# Mutating a minibinder against nicotinamide riboside kinase 2

The target was nicotinamide riboside kinase 2 from *Hexamita inflata*.

Target sequence: MKIFINGLSCSGKSTLSMKLAEQLNYKIIHTDDYYIDGYEGNWDEPQAFQINKLIEDINSQNDLIVEGIMSYFCVTLISNKENFKLIYIDQTIEKCFERRSKRKQALCCEQEYFQTIVIPGYQKYCKNLFNELKEIVQYEIIDMKSD

Starting binder: NDEERRREIRERIIRLRRMSNWLQRKLQKFLAEGGEPDREELEKFRERFERIKRQLEELLEEAEDEEDREDIELIIEEVDEYLEEI

Predicted starting complex, target first:
């Protein structure tokens, strides 16, 4: 089985994904490991990633967790979706921004960047793709909003 | 205009911090693999952090807004901390 896990930046997706990979004894792929070195454009778009290498590495495994902002985009590029599962981590935008600001000392420009780049990327490549893909792939929603 | 130029500077600030954060994650993963780290690979990480630092210093010369300059200086300090560990 291949499990594709996504959510907004700082929603807890990486922590959950690592725990699940350990419990299942699955290998884990983080899409953030596939950025193009020195990419000068929008880092929340597919063009920022080594997509062909990412797809190749996904296809080389039978049991796998794929975590990250481009996990669902990869599902759209793989024609055989048998035994795929989506996990969507549902957390409020406000909580995610709060957590993001606490990870490291926040830049003065951080809020504008979050609103103009991070949120639109999340809407397009996580939320919208989830709504399309859940019609053809089994899925689970993990509600973190009360946490 | 001045507002557009400042917006472009802020976009570069954020991209450089994301590059730095990405390299920091790659370095931490590399060091966690156990054994003695390959010195040639460590030198490649150093070169990449130094390149990011040079771009930040160049951007600091372009930035006029005090908040933007503070953001750039913060990232330089973060990069320097990692350069000391290598």
């Amino acid at each position: 089985m291949k499990i594709f896990i996504n959510g907004l930046s700082c929603s807890g997706k990486s922590t959950l994904s690592m725990k699940l990979a350990e419990q299942l004894n699955y290998k884990i792929i983080h899409t953030d490991d596939y950025y193009i070195d020195g990419y000068e454009g929008n880092w929340d778009e597919p063009q920022a990633f080594q997509i062909n290498k990412l797809i190749e590495d996904i296809n080389s495994q039978n049991d796998l967790i794929v975590e990250g902002i481009m996990s669902y985009f990869c599902v759209t590029l793989i024609s055989n979706k048998e035994n795929f599962k989506l996990i969507y981590i549902d957390q409020t935008i406000e909580k995610c921004f709060e957590r993001r600001s606490k990870r490291k000392q926040a830049l003065c420009c951080e809020q504008e960047y979050f609103q103009t780049i991070v949120i639109p990327g999340y809407q397009k490549y996580c939320k919208n793709l989830f709504n399309e893909l859940k019609e053809i792939v089994q899925y689970e929603i993990i509600d973190m909003k009360s946490d | 205009n001045d507002e557009e130029r400042r917006r472009e500077i802020r976009e570069r600030i954020i991209r450089l911090r994301r590059m730095s954060n990405w390299l920091q994650r790659k370095l931490q993963k590399f060091l966690a693999e156990g054994g003695e780290p390959d010195r040639e690979e460590l030198e490649k990480f150093r070169e990449r952090f130094e390149r990011i630092k040079r771009q930040l210093e160049e951007l600091l010369e372009e930035a006029e807004d005090e908040e933007d300059r503070e953001d750039i200086e913060l990232i330089i300090e973060e990069v320097d901390e990692y350069l000391e560990e290598i």

All structures and outcomes here were computed predictions, and none came from an experiment.

## Around target E40 and the L107–E110 segment

Round 1 introduced R15P and Q55K into the binder, for a large predicted gain. In helix 1, R15 had hydrogen-bonded to the target's E40 backbone and rested against E40, G41 and W43, whereas proline lay against target Y113. In helix 2, Q55 had lacked a steady partner, but K55 formed a salt bridge with target E40.

Elsewhere, binder R17 paired with target E110, and binder Y82 replaced N21 and Q24 in hydrogen-bonding to target K104. Better charge pairing may have helped, though neither mutation was tested alone. This variant became the baseline.

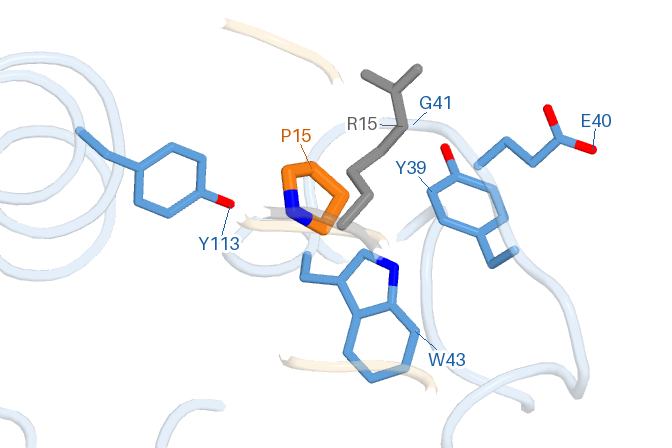
R15P near target E40, W43 and Y113, with the old side chain in gray, the new one in orange and target residues in blue. Here and below, any dashes link polar atoms that lie close in one sampled model; the discussion ignores those that don't recur across predictions.

Round 2 tried P15G and D71F, and the modelled interaction got much weaker. Glycine only grazed target Y113. In helix 3, D71 had hydrogen-bonded to the backbone of target C108 and C109; phenylalanine lay against L107, C109 and E110 without those bonds. Binder I14 and R17 also lost touch with target L107, so the ring's new contacts apparently did not cover the losses.

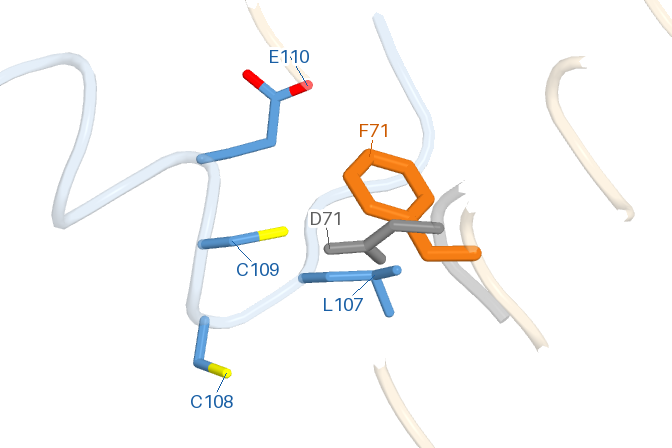
D71F beside target L107, C108, C109 and E110.

Round 3, with K26E and K55R, was predicted to bind far worse. No reliable binding pose emerged, leaving only the old contacts to reason from. Binder K26 had brushed target D33, which could repel a glutamate. Arginine kept the charge that K55 had offered target E40, though in a different shape.

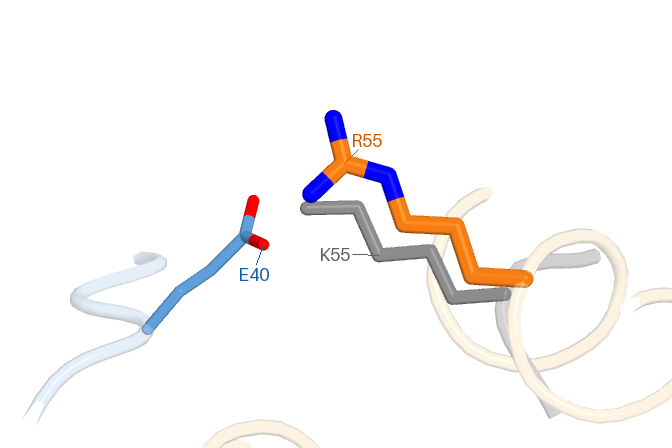
K55R near target E40, with the variant laid onto the earlier design's pose.

## The target's Y35, W43, D44 and Y113 patch

Round 4 combined R10K, R18M, K29E and Y82D and underperformed badly in silico, with no trustworthy placement on the target. In helix 1, R18 had hydrogen-bonded to target Y35 and Y113, leaned on W43 and Y113, and paired with D44, despite the positive target R100 nearby. Methionine could offer packing but little of that polar chemistry. K29E also put an acid where lysine had paired with target D33, so the cause could not be singled out.

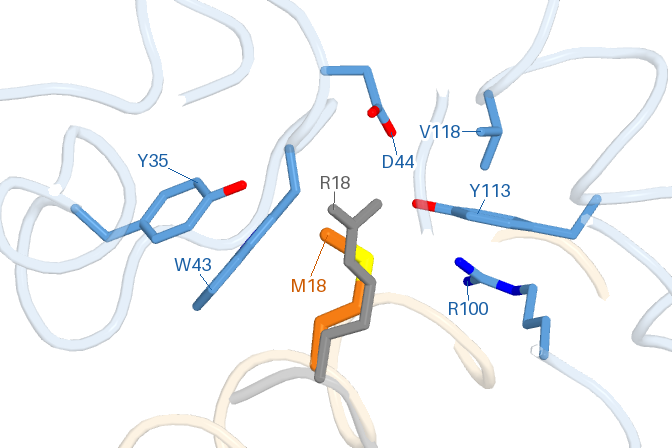
R18M among target Y35, W43, D44, R100 and Y113, overlaid on the earlier design's pose.

In round 5, I14Y, P15L, R18W and D71L brought a large predicted loss. The complex could not be modelled with confidence. Binder I14 had fitted against target L107, C109, E110 and Y113, so larger side chains at 14, 15 and 18 may have crowded this face. Tryptophan also lacked the charge to pair with target D44.

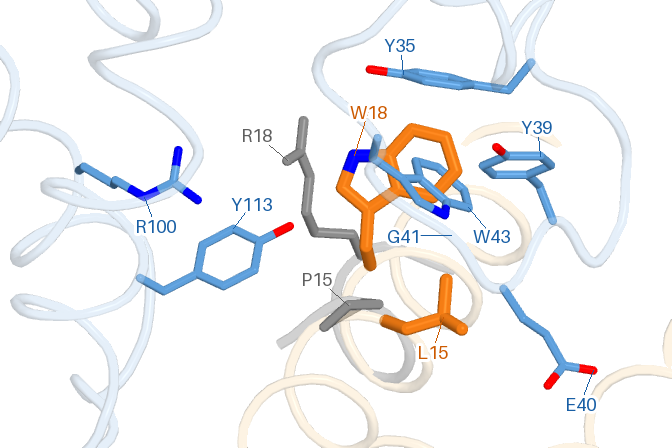
R18W and P15L near target Y35, W43 and Y113, superimposed on the earlier design's pose.

Round 6 made R18H, D71Q and L74Q, and binding was predicted to be much worse. The binder's position was uncertain. Histidine, shorter than arginine and mostly neutral, was probably a poor partner for target D44, while L74Q made a helix 3 contact with target Q105 and L107 more polar.

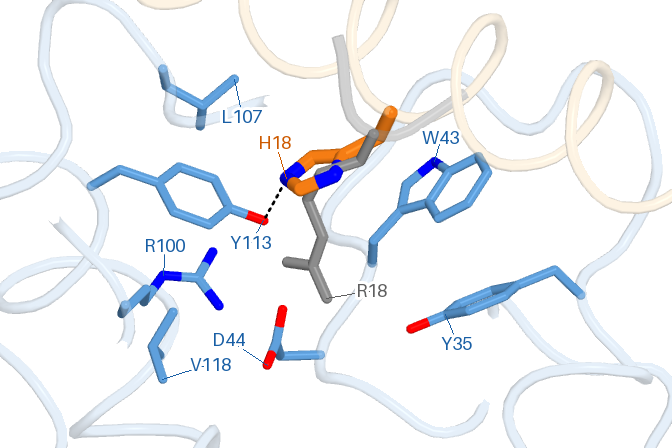
R18H with target Y35, W43, D44 and Y113.

With R18Q, M19L, N21R and D71K in round 7, the modelled interaction weakened sharply and no dependable pose remained. Glutamine could not supply the salt bridge to target D44. N21R added positive charge near target K104, and D71K reversed the charge facing the target's C108 backbone. Any of these could have contributed.

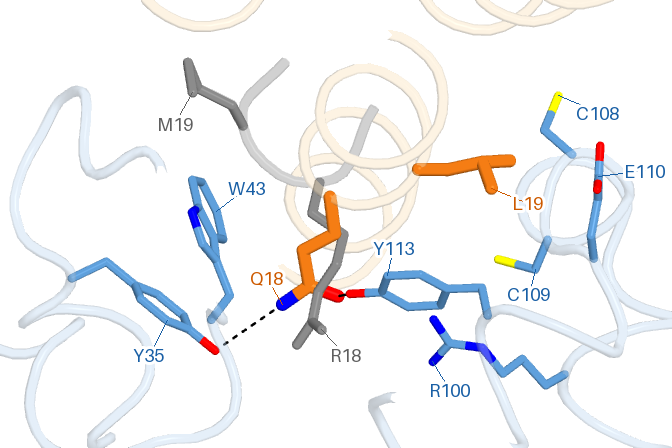
R18Q and M19L with target Y35, W43, R100 and Y113.

## The target's K104 loop and acidic residues

Round 8 paired R17K with K29H and fell far below the baseline in silico. In helix 1, R17 had lain against target K104 and L107, hydrogen-bonded to the Q105 backbone and formed a salt bridge with E110. Lysine kept only the L107 contact, suggesting that charge alone could not replace arginine's broad, hydrogen-bonding head. However, H29 also lost the salt bridge to target D33, which may have mattered as much.

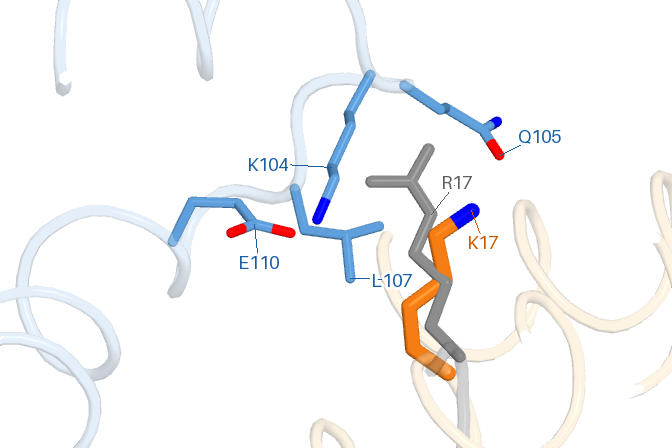
R17K beside target K104, Q105, L107 and E110.

Round 9 tested R10L, M19F and R48N, which were predicted to bind worse. Binder positions 10 and 48 gave up salt bridges to target E112 and D37 respectively, although binder R6 picked up E112. M19 had touched target G38 and W43; phenylalanine touched D37 and W43. Meanwhile binder W22 came away from target Y35 and W43, perhaps because the new ring competed for space.

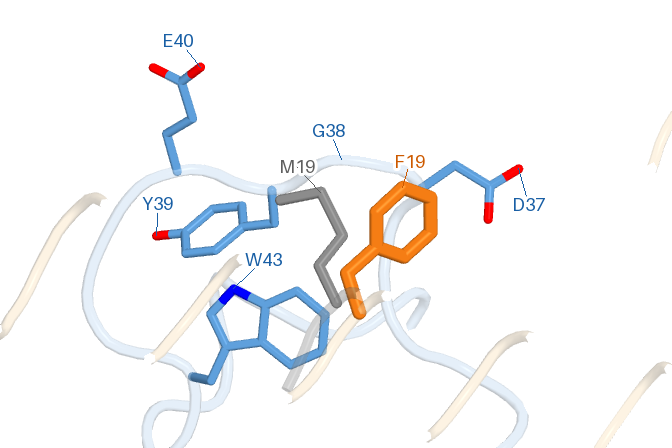
M19F near target D37, G38 and W43.

## The aromatic patch and the target's Q105–E112 stretch

Round 10 produced a large predicted loss from R7E, R18M and R48L, and no credible pose. Binder R7 had made no lasting target contact, whereas R18 and R48 had paired with target D44 and D37. Removing those salt bridges seemed the likelier explanation.

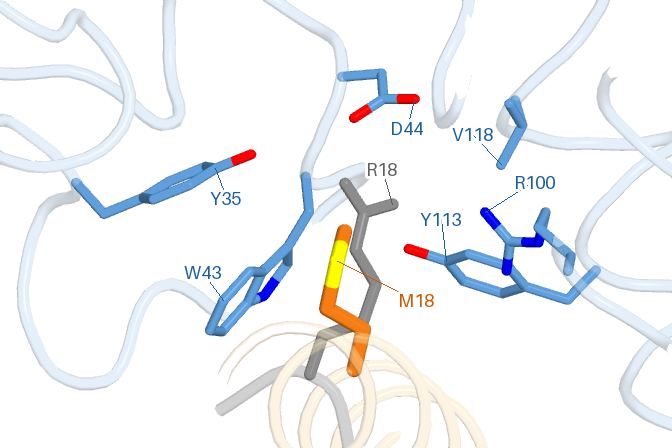
R18M amid target Y35, W43, D44 and Y113.

Round 11 brought in R18Q, K55I, D71G and I75M, and the design greatly underperformed in silico. Its binding geometry was unresolved. The mutations removed the partners of target D44, E40 and the C108 backbone and altered a contact with target L107. Glycine may also have loosened helix 3.

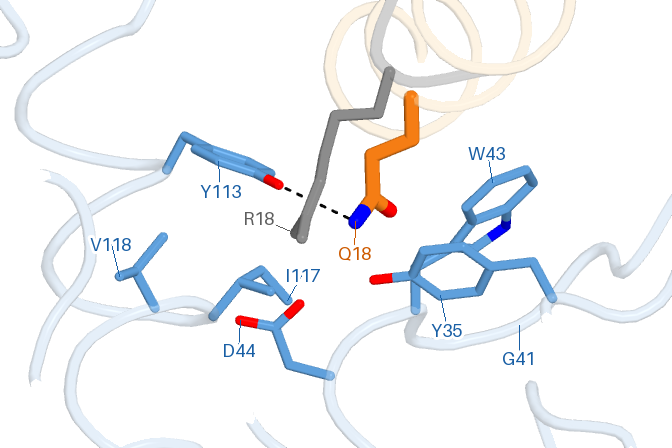
R18Q near target Y35, W43, D44 and Y113.

For P15A, R17I, M19A and D71A in round 12, the modelled interaction was far weaker. The binder could not be placed reliably. Isoleucine and alanine lacked the polar side chains with which R17 and D71 had engaged the target's Q105–E110 segment, and A19 probably offered target W43 less surface.

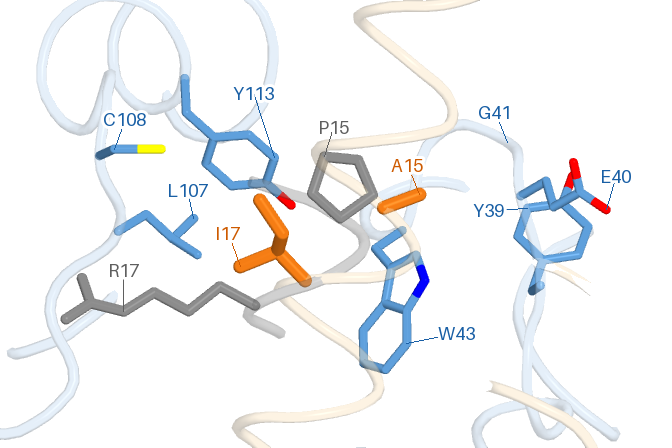
P15A and R17I with target W43, L107, C108 and Y113.

Round 13 carried R10Q and L74G and was predicted to bind much worse, again without a convincing pose. Glutamine removed the charge facing target E112. Glycine removed the side chain resting on target Q105 and L107 and may have destabilized its helix. The round 1 design remained the baseline.

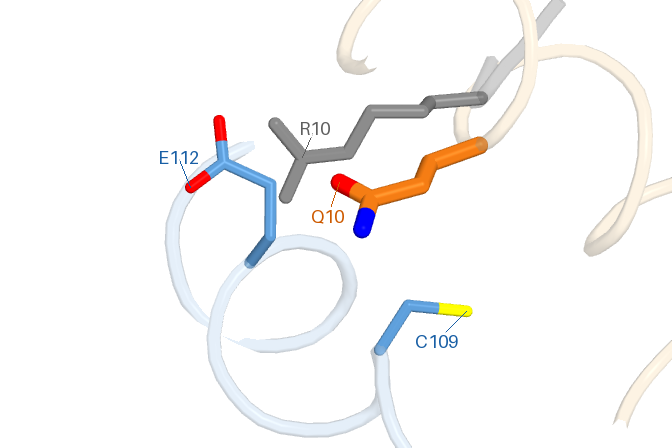
R10Q beside target C109 and E112.

## The target's E112–I117 helix and nearby loops

Round 14 combined E11F, I14V, P15D and M19Q, all in helix 1, and outperformed the baseline in silico. E11 had had no steady partner, but phenylalanine settled against target E112, Y113, T116 and I117. The smaller V14 kept only target Y113, and D15 added a hydrogen bond to that tyrosine. Q19 still touched target W43 and now hydrogen-bonded to the Y39 backbone. Binder R12 also gained a salt bridge to target E40.

Covering more of the target helix while satisfying nearby polar groups plausibly outweighed the lost packing, although no single mutation could be credited. All four were carried forward.

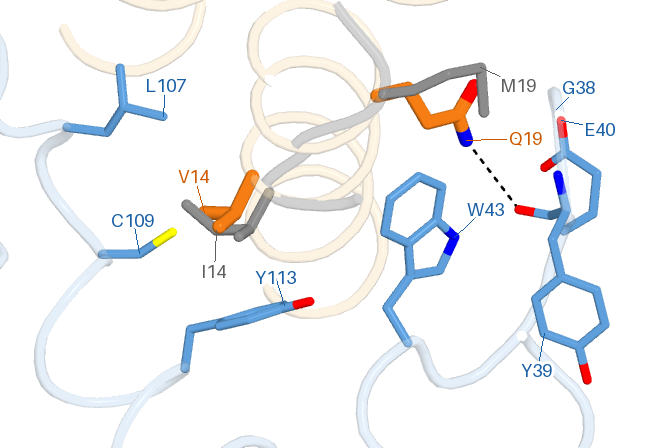
I14V and M19Q with target Y39, W43, L107, C109 and Y113.

Round 15 added K26Q, E47Q and I75V, giving a predicted gain and a new baseline. Binder K26 had by then been hydrogen-bonding to the target's D33 backbone, whereas glutamine hardly reached D33. Position 47 in helix 2 had no steady target contact before or after, and V75 retained its contact with target L107. Hydrogen bonds from binder R18 to target Y35, and from binder N21 and Q24 to target K104, disappeared. The contacts did not explain the gain.

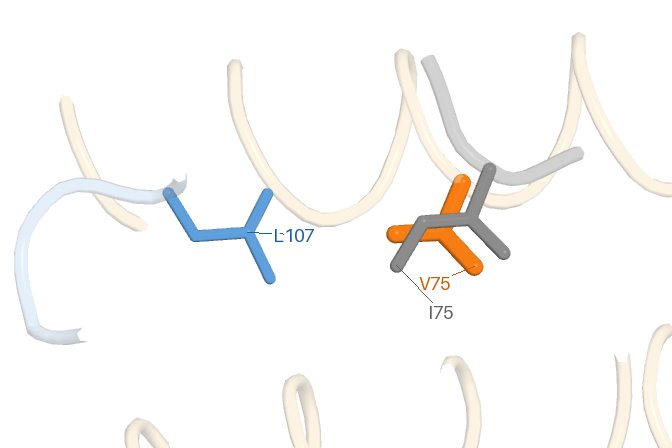
I75V next to target L107.

In round 16, V14F, Q19R, P37D and E78K made the modelled interaction much weaker. F14 reached target R100, C109 and E110 as well as Y113, while R19 kept glutamine's contacts. Binder loop position 37 still had no steady partner, and K78 merely skimmed target Q105. Binder F11 lost target T116 and binder R12 lost its salt bridge to target E40, so added bulk may have shifted helix 1. These mutations were dropped.

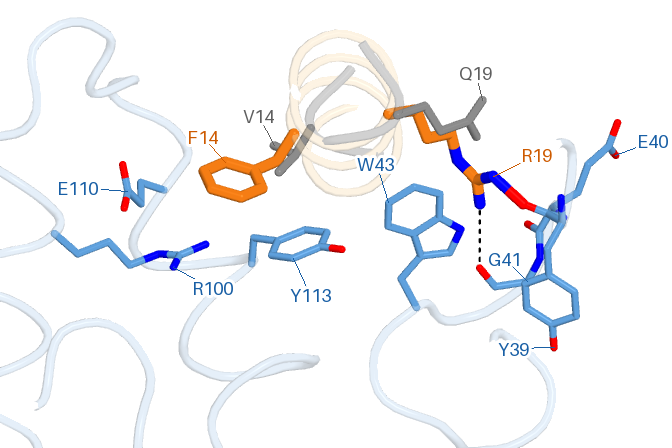
V14F and Q19R among target Y39, W43, R100, E110 and Y113.

## The whole interface

The best design came from round 15 and was predicted to bind far better than the start, with a confidently modelled interface. It carried E11F, I14V, R15D, M19Q, K26Q, E47Q, Q55K and I75V.

Final binder: NDEERRREIRFRIVDLRRQSNWLQRQLQKFLAEGGEPDREELEKFRQRFERIKRKLEELLEEAEDEEDREDIELVIEEVDEYLEEI

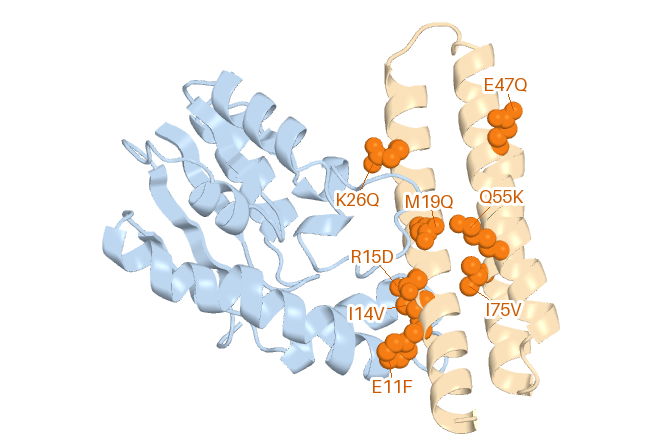
The final complex, with the target in pale blue, the binder in pale orange and side chains that differ from the start as orange spheres.

The predictions favored a helix 1 that combined packing with hydrogen bonding. It placed an aromatic residue at 11 against the target's E112–I117 helix, a compact hydrophobic one at 14, and polar ones at 15 and 19 for target Y113 and the Y39 backbone. Arginines at 17 and 18 supplied packing, hydrogen bonds and charge together. Binder W22, never mutated, covered target Y35, D37 and W43.

Around that core, the favored design set positive side chains at 12 and 55 against target E40, at 29 against D33 and at 48 against D37. Helix 3 held the target's K104–C108 loop through hydrogen bonds from D71 and Y82 and aliphatic side chains at 74 and 75.

The predictions disfavored variants that replaced binder R17, R18 or D71, removed positive charges facing target acids, or put an aromatic ring at 14 or glycine in the contacting helices. Those mutations always came with others, so each warning remained an inference.